User: How can a small helical binder grip a beta sheet whose exposed aromatic rings sit among charged and polar groups? The target is an SRPBCC domain-containing protein from Burkholderia, and the minibinder has 76 residues.

Target: MRGMRRPHRATHPPGPPASARVFPAAAARPSARARGAILTLNLTRYAAMTKPSNLVTSITVAIDAPASVVWEVLTDFPRYGEWNTFCVGLETTGRIGDFVYMQVRIPGTETVIPVNEILVACEPERLLSWEQRPTDANKDAARRDQYVEADGAERCRYFTTDQFLGINAETIMREHGGWVKQGFDQCARDVKQRAEALHAARRRKSA

Starting binder: GKAERLQFNMRFLRKFSADYGFREYEALTSVEEFEEALEAAKKKVESGKASEAEKFFYGKLSAAVAFLEEIAALPD

In silico complex, binder last:
């Protein structure tokens, strides 16, 4: 019997935010053929579960720094705790298909939730994405996309989205979409602030 | 290589489990041990004896173990 639990209290914010995806089966080791079938089924379920009503989109921030500087901020994973008030810690190898282990703060609280996801896109100066795949047992899946869009050589835009997936997607959107939006809007502001500060400091040193 | 990649990713899963309050996974060092742990969790959920936290974690563990198996199946 496990003696340790992390129960969610009724007075705490209900469940994790979708970007937290804490919130993130084989009874026996599947054969290579069975693993292929499992992967194919999961991809089909992704397509069937993608609905605009279950999508959170952050504000779009205009950033007075090159897309390359924003990309450096986004991919300097060990330093997330210095600037990101939503994702206060992140560990990953940066390799597509590896886990992304995160510590996510519920907006407006001191509660920090562990989140484990899979890195699925790391396209320089354009797209950083991670996801949990829905399974029969993993009902609270989602895909996080972070977009960087250059606007000339010295400016860019950033926004981020979370597409809720899995059987509980509509419930998660209804119960948590508001504060996921709040967290993503703050994350967008944090990216802007960090990137502009870094860029300004580099120009002073280069001058 | 593949073995080093599995070790890195299992380290994250051990940390995730411990931080979520399930420290029994901290000693696990192989995909096979995680598969055995997943089966035990599944049986507890299916028996109706699992707490809400245990049911939620079982879902996350199931997805994570499936992914470790995908890495293990990759060519080296």
């Amino acid at each position: 019997m496990r003696g340790m639990r992390r129960p969610h209290r009724a007075t705490h914010p209900p469940g994790p935010p979708a970007s937290a995806r804490v919130f993130p089966a084989a009874a026996a080791r599947p054969s290579a053929r069975a693993r292929g079938a499992i992967l194919t089924l999961n991809l089909t379920r992704y397509a069937a579960m993608t609905k605009p009503s279950n999508l959170v989109t952050s504000i779009t921030v205009a950033i007075d720094a090159p897309a390359s500087v924003v990309w450096e901020v986004l991919t300097d994973f060990p330093r997330y705790g210095e600037w990101n008030t939503f994702c206060v810690g992140l560990e990953t190898t940066g390799r597509i298909g590896d886990f992304v282990y995160m510590q996510v703060r519920i907006p407006g609280t001191e509660t920090v939730i562990p989140v484990n996801e899979i890195l699925v896109a790391c396209e320089p100066e354009r797209l950083l994405s991670w996801e949990q795949r829905p399974t029969d047992a993993n009902k609270d899946a989602a895909r996080r996309d972070q977009y960087v869009e250059a606007d000339g050589a010295e400016r860019c835009r950033y926004f981020t989205t979370d597409q809720f997936l899995g059987i509980n997607a509509e419930t998660i959107m209804r119960e948590h979409g508001g504060w996921v939006k709040q967290g993503f809007d703050q994350c967008a502001r944090d990216v802007k602030q960090r990137a502009e500060a870094l860029h300004a400091a580099r120009r002073r040193k280069s001058a | 290589g593949k073995a080093e990649r599995l070790q890195f990713n299992m380290r994250f899963l051990r940390k995730f489990s411990a931080d979520y309050g399930f420290r029994e996974y901290e000693a696990l060092t192989s995909v096979e041990e995680f598969e055995e742990a997943l089966e035990a969790a599944k049986k507890k959920v299916e028996s109706g004896k699992a707490s809400e936290a245990e049911k939620f974690f079982y879902g996350k563990l199931s997805a994570a173990v499936a992914f470790l198996e995908e890495i293990a199946a990759l060519p080296d």

Reply: It has to cover the rings while giving partners to any polar groups it shields from water. This binder approaches with helices 1 and 4. All structures here are modelled, so every effect on binding is a prediction, not a measurement. Each mutant is built on and compared with the baseline, the best design so far.

User: What does N9K do in helix 1?

Reply: The mutant ranks far lower. Binder Asn9 lies against target Asp98 and Phe99, hydrogen bonding to the aspartate and to the phenylalanine's backbone. Lysine has no reliable placement. Its charge complements aspartate, but it probably cannot reproduce the short amide's bonding geometry.

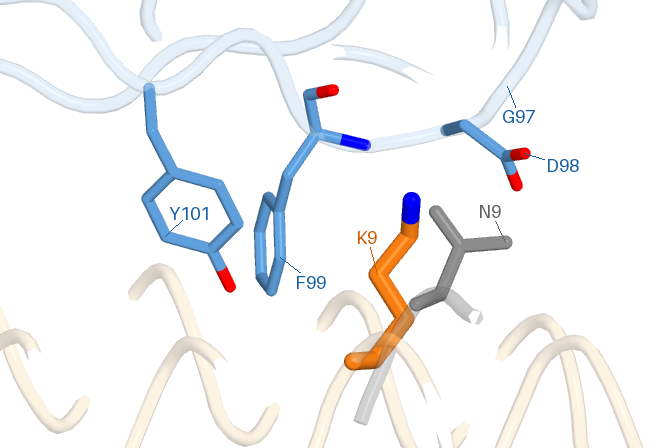
N9K near target Asp98 and Phe99, with the old side chain gray, the new one orange and target residues blue. Here and below, any dashes link polar atoms that lie close in one sampled model; the discussion ignores those that don't recur across predictions.

User: And F16M, further along that helix?

Reply: The modelled interaction gets weaker. Binder Phe16 covers target Tyr101, Pro114, Val115 and Asn116, whereas methionine reaches only Tyr101 and Asn116. The binder also moves, loosening its Lys60 contacts with target Gln132 and Asp140. A flat ring may seat better here than a flexible chain.

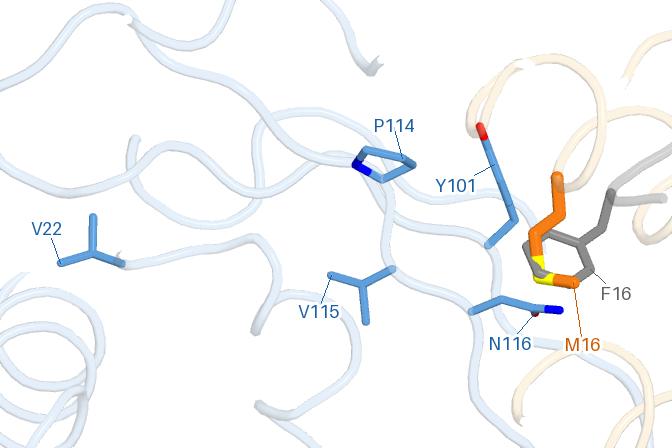
F16M beside target Tyr101, Pro114, Val115 and Asn116.

User: What about reversing a charge in helix 4 with K60E?

Reply: That is computed to be unfavorable. Binder Lys60 hydrogen bonds to target Gln132, Asn138 and the Asp140 backbone. The mutant's binding mode is uncertain, but glutamate cannot donate those bonds and may be repelled by the aspartate.

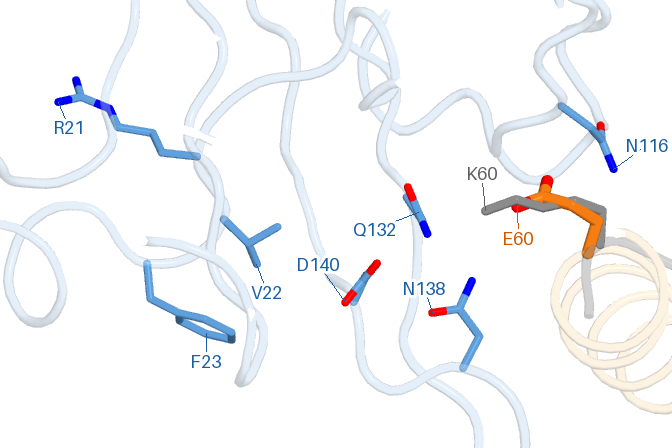
K60E with target Gln132, Asn138 and Asp140.

User: How does the loop edit F22D fare?

Reply: It underperforms badly in silico. Binder Phe22 has no consistent target contact and the mutant has no dependable pose, so contacts don't explain this. The ring might support the binder's own fold.

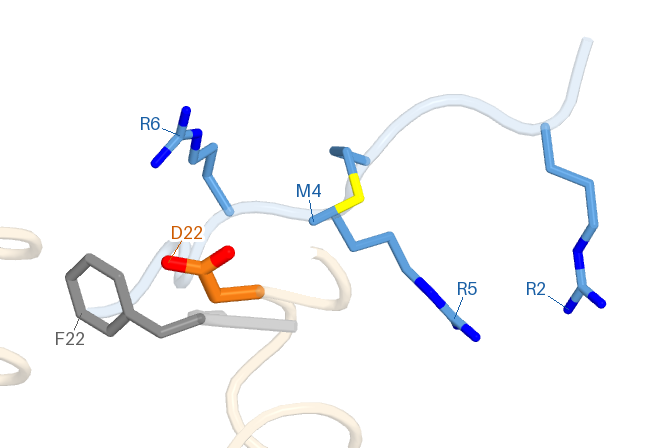
F22D with target Arg2, Met4, Arg5 and Arg6.

User: What happens with S62W in helix 4?

Reply: The modelled interaction gets much weaker. Binder Ser62 only grazes target Thr135, Ala137 and Asn138. With tryptophan the complex is poorly defined, possibly because an indole is too bulky to fit beside that target loop.

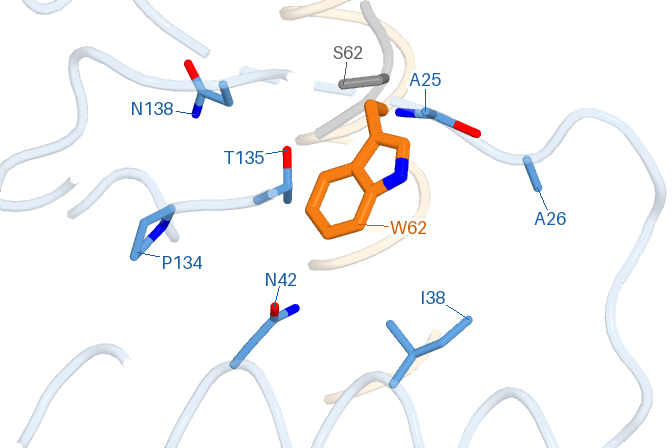
S62W overlaid on the baseline pose, near target Thr135 and Asn138.

User: How does N9I compare?

Reply: It ranks far below the baseline, with no trustworthy pose. Isoleucine is close to asparagine in size, but its side chain cannot hydrogen bond to target Asp98 or the Phe99 backbone. It could leave those groups covered and unpaired.

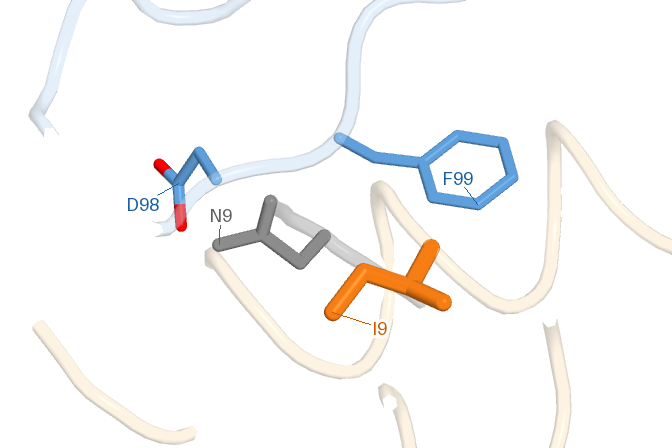
N9I beside target Asp98 and Phe99.

User: What about R5M, early in helix 1?

Reply: This mutant ranks lower. Binder Arg5 forms a salt bridge with target Asp98 and a hydrogen bond to the Ile96 backbone, despite resting against the like-charged Arg95. Methionine merely brushes Asp98, and as the binder shifts, its Asp19 and Lys60 lose bonds to target Gln103 and Asp140. These losses seem to outweigh any relief from repulsion.

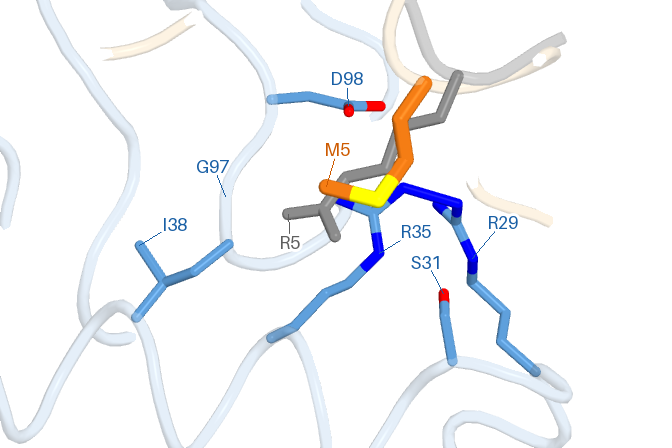
R5M near target Gly97 and Asp98, with the old binder overlaid on the new pose.

User: And Y20D, late in that helix?

Reply: The ranking is essentially unchanged. Aspartate touches target Pro114 as binder Tyr20 does, although the pose moves, so the ring appears dispensable. The baseline keeps tyrosine.

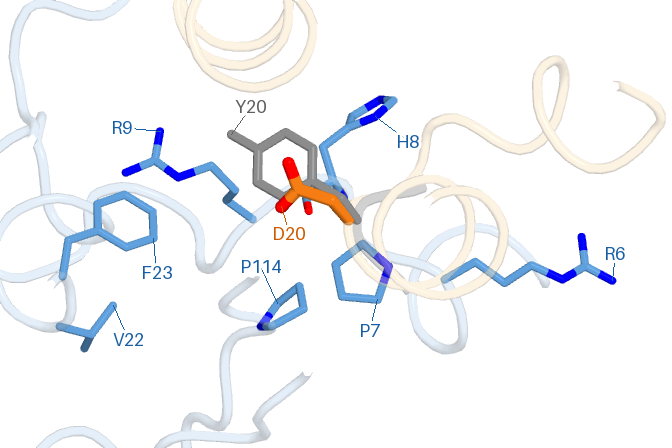
Y20D with target Pro7 and Pro114.

User: What does N9Y give?

Reply: It is computed to be strongly unfavorable. The mutant cannot be placed with confidence. Tyrosine can hydrogen bond, but its hydroxyl probably sits too far out to replace the amide's bonds to target Asp98 and Phe99.

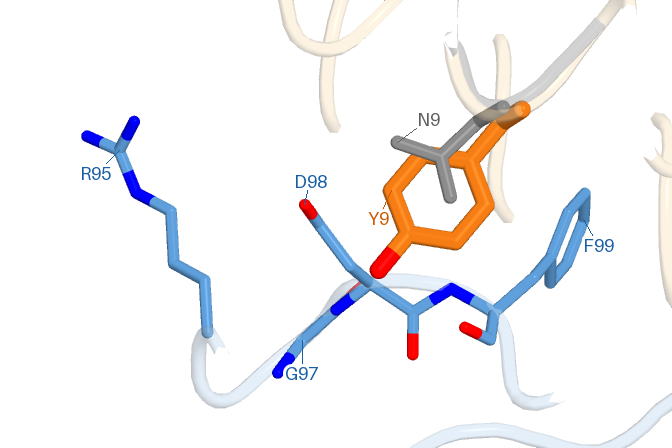
N9Y overlaid on the baseline pose, near target Arg95, Asp98 and Phe99.

User: How about R11V in helix 1?

Reply: It outperforms the baseline in silico and is carried forward. Binder Arg11 makes a salt bridge with target Glu91, while valine, in a shifted pose, has no lasting target contact. That loss doesn't explain the gain. Perhaps the bridge adds little because binder Lys15 already pairs with the same glutamate.

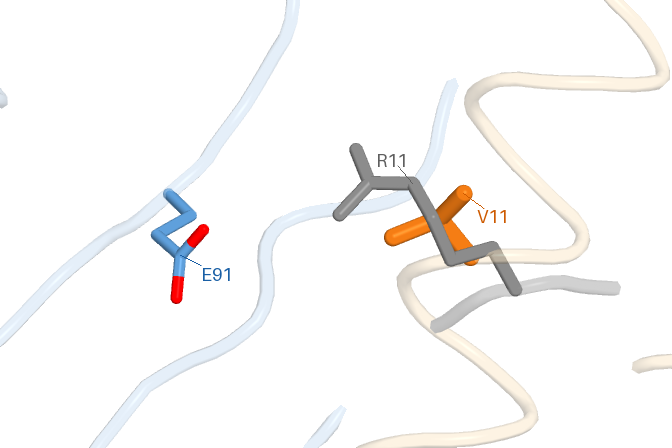
R11V beside target Glu91.

User: What does Y20M do?

Reply: The modelled interaction gets stronger, and Met20 joins Val11 in the baseline. Binder Tyr20 contacts only target Pro114, while methionine also reaches target Pro7 as the pose adjusts. A flexible nonpolar chain may adapt better to these proline surfaces.

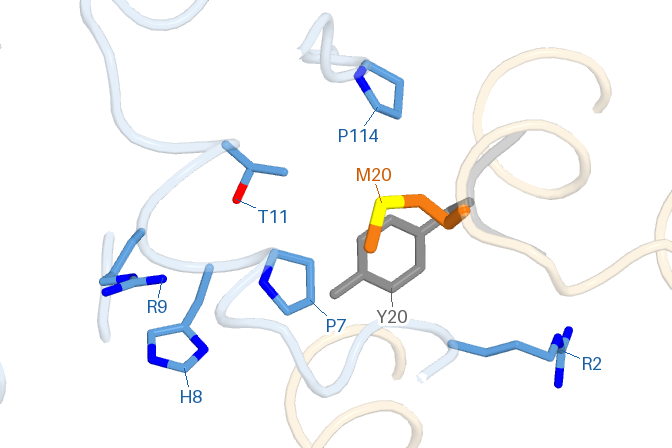
Y20M with target Pro7 and Pro114.

User: And A53G in helix 4?

Reply: It ranks about level, so alanine stays. Neither residue engages the target consistently. The binder moves and its Lys15 gains packing against target Glu91, with no clear predicted benefit.

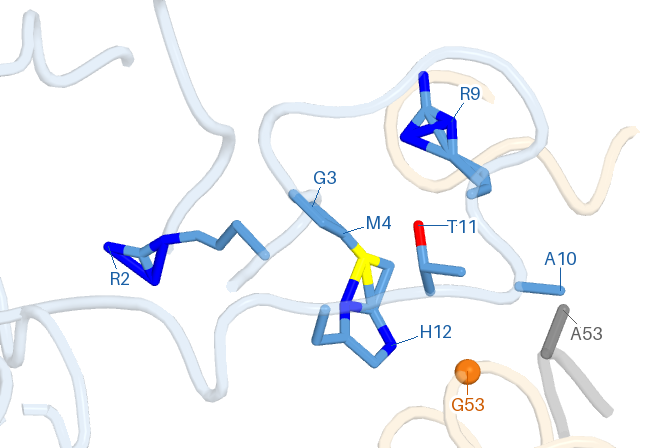
A53G with target Arg9, Ala10 and Thr11.

User: How does N9R fare on this baseline?

Reply: It underperforms by a wide margin in silico, and no clear pose emerges. Arginine has hydrogen bond donors, but is probably too long to take asparagine's place against target Asp98 and Phe99. As with lysine, complementary charge seems no substitute for fit.

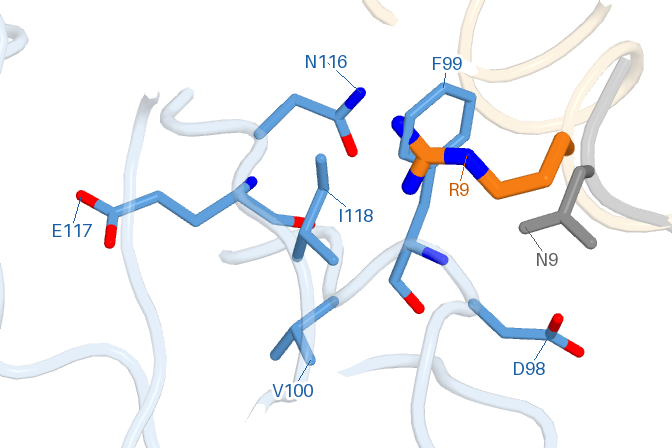
N9R overlaid on the baseline pose, near target Asp98 and Phe99.

User: What about F67T in helix 4?

Reply: The mutant ranks far higher and becomes the baseline. Binder Phe67 contacts target Gly97, Phe99, Ile118 and Arg133. Threonine keeps only Phe99 and Ile118, while binder Ile71 now meets target Asp98. The ring may crowd this spot, with a smaller side chain letting the helix settle against the sheet.

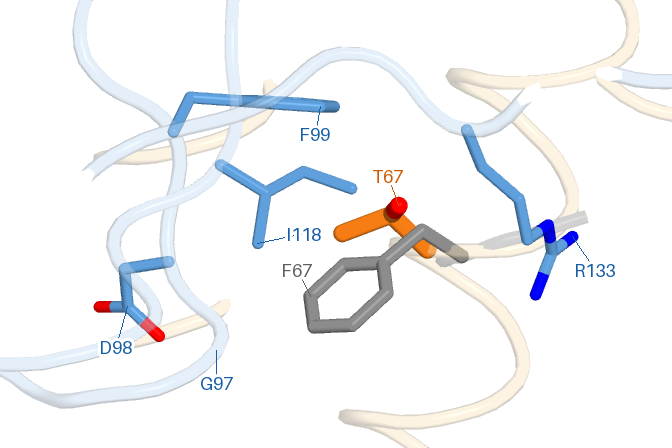
F67T among target Gly97, Asp98, Phe99, Ile118 and Arg133.

User: What comes of F16H?

Reply: It is computed to be roughly neutral and is not kept. Histidine retains target Tyr101, Pro114 and Asn116, losing Val115. Set beside the methionine result, this suggests that a flat ring matters more here than hydrophobicity alone.

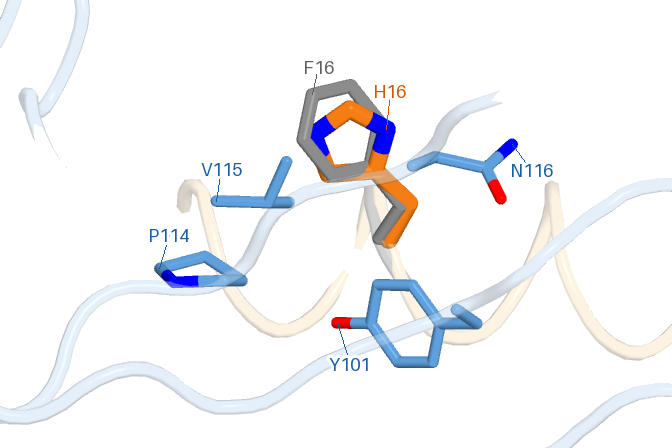
F16H beside target Tyr101, Pro114, Val115 and Asn116.

User: And R5M on the current baseline?

Reply: Again the modelled interaction weakens. Methionine rests against target Arg95 but gives up the Asp98 salt bridge and the Ile96 backbone bond. The pose shifts, and binder Ile71 leaves target Asp98. Seeing a penalty in both backgrounds supports a role for arginine's polar contacts.

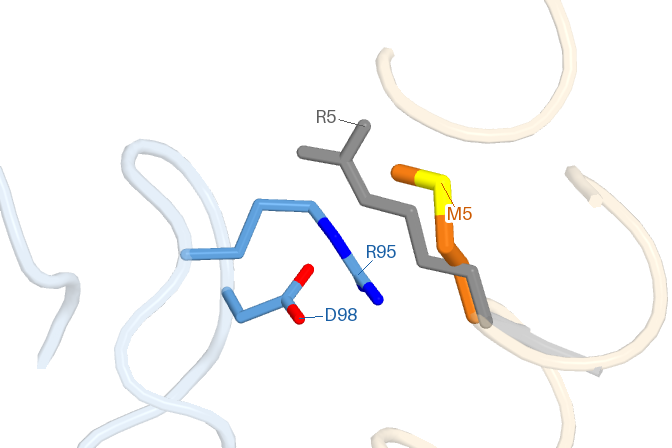
R5M near target Arg95 and Asp98, with the old binder overlaid on the new pose.

User: What does E70Y do in helix 4?

Reply: It performs about equally in silico, so glutamate remains. Binder Glu70 forms a salt bridge with target Arg133, whereas tyrosine just skims target Gly97. The bridge may contribute little, as is common when water competes for both charges.

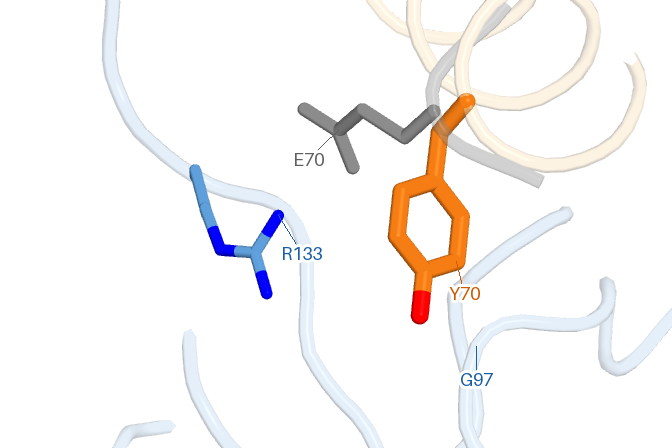
E70Y with target Gly97 and Arg133.

User: How about F12I in helix 1?

Reply: The ranking hardly moves, and phenylalanine stays. Isoleucine keeps target Glu91, Phe99 and Tyr101 but loses Thr92, which binder Phe8 picks up in a shifted pose. Binder Lys15, Phe16 and Ile71 each lose some packing. The interface seems able to rearrange around a smaller hydrophobic residue.

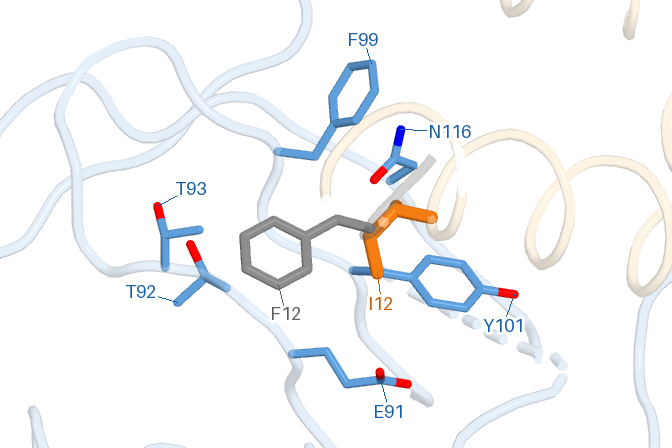
F12I among target Glu91, Thr92, Phe99 and Tyr101.

User: Which design is best overall?

Reply: The one carrying R11V, Y20M and F67T, which ranks far above the start and has a confidently predicted interface.

Final binder: GKAERLQFNMVFLRKFSADMGFREYEALTSVEEFEEALEAAKKKVESGKASEAEKFFYGKLSAAVATLEEIAALPD

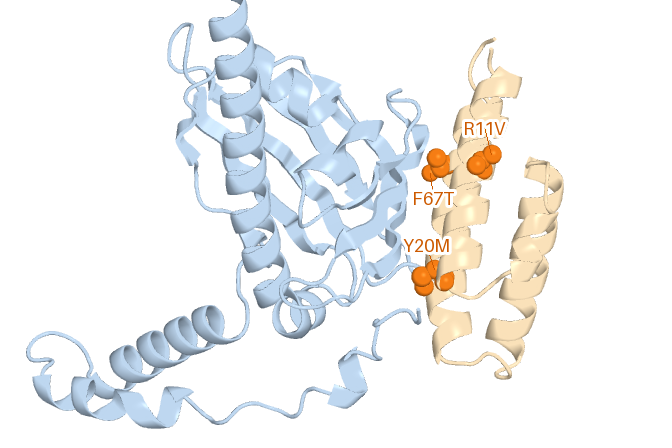
The whole final complex, with the target pale blue, the binder pale orange and the R11V, Y20M and F67T side chains as orange spheres.

User: So what does this target want from a binder?

Reply: The predictions favor well-fitted polar anchors around a nonpolar center. Binder Asn9 offers a compact amide to target Asp98 and the Phe99 backbone, and every replacement tried ranks far lower. Binder Arg5 supplies charge and hydrogen bonding to target Asp98 and Ile96, while binder Lys60 donates bonds to target Gln132, Asn138 and Asp140.

Over target Phe99, Tyr101, Pro114 and Ile118, the favored binder has a hydrophobic residue at position 12, a flat ring at 16, methionine at 20 and the compact threonine at 67. Salt bridges vary in predicted value: valine ranks above arginine at binder position 11, and the bridge from binder Glu70 appears optional.

The models argue against negative charge at binder positions 22 and 60, large rings at 62 and 67, and trading the polar anchors for nonpolar side chains.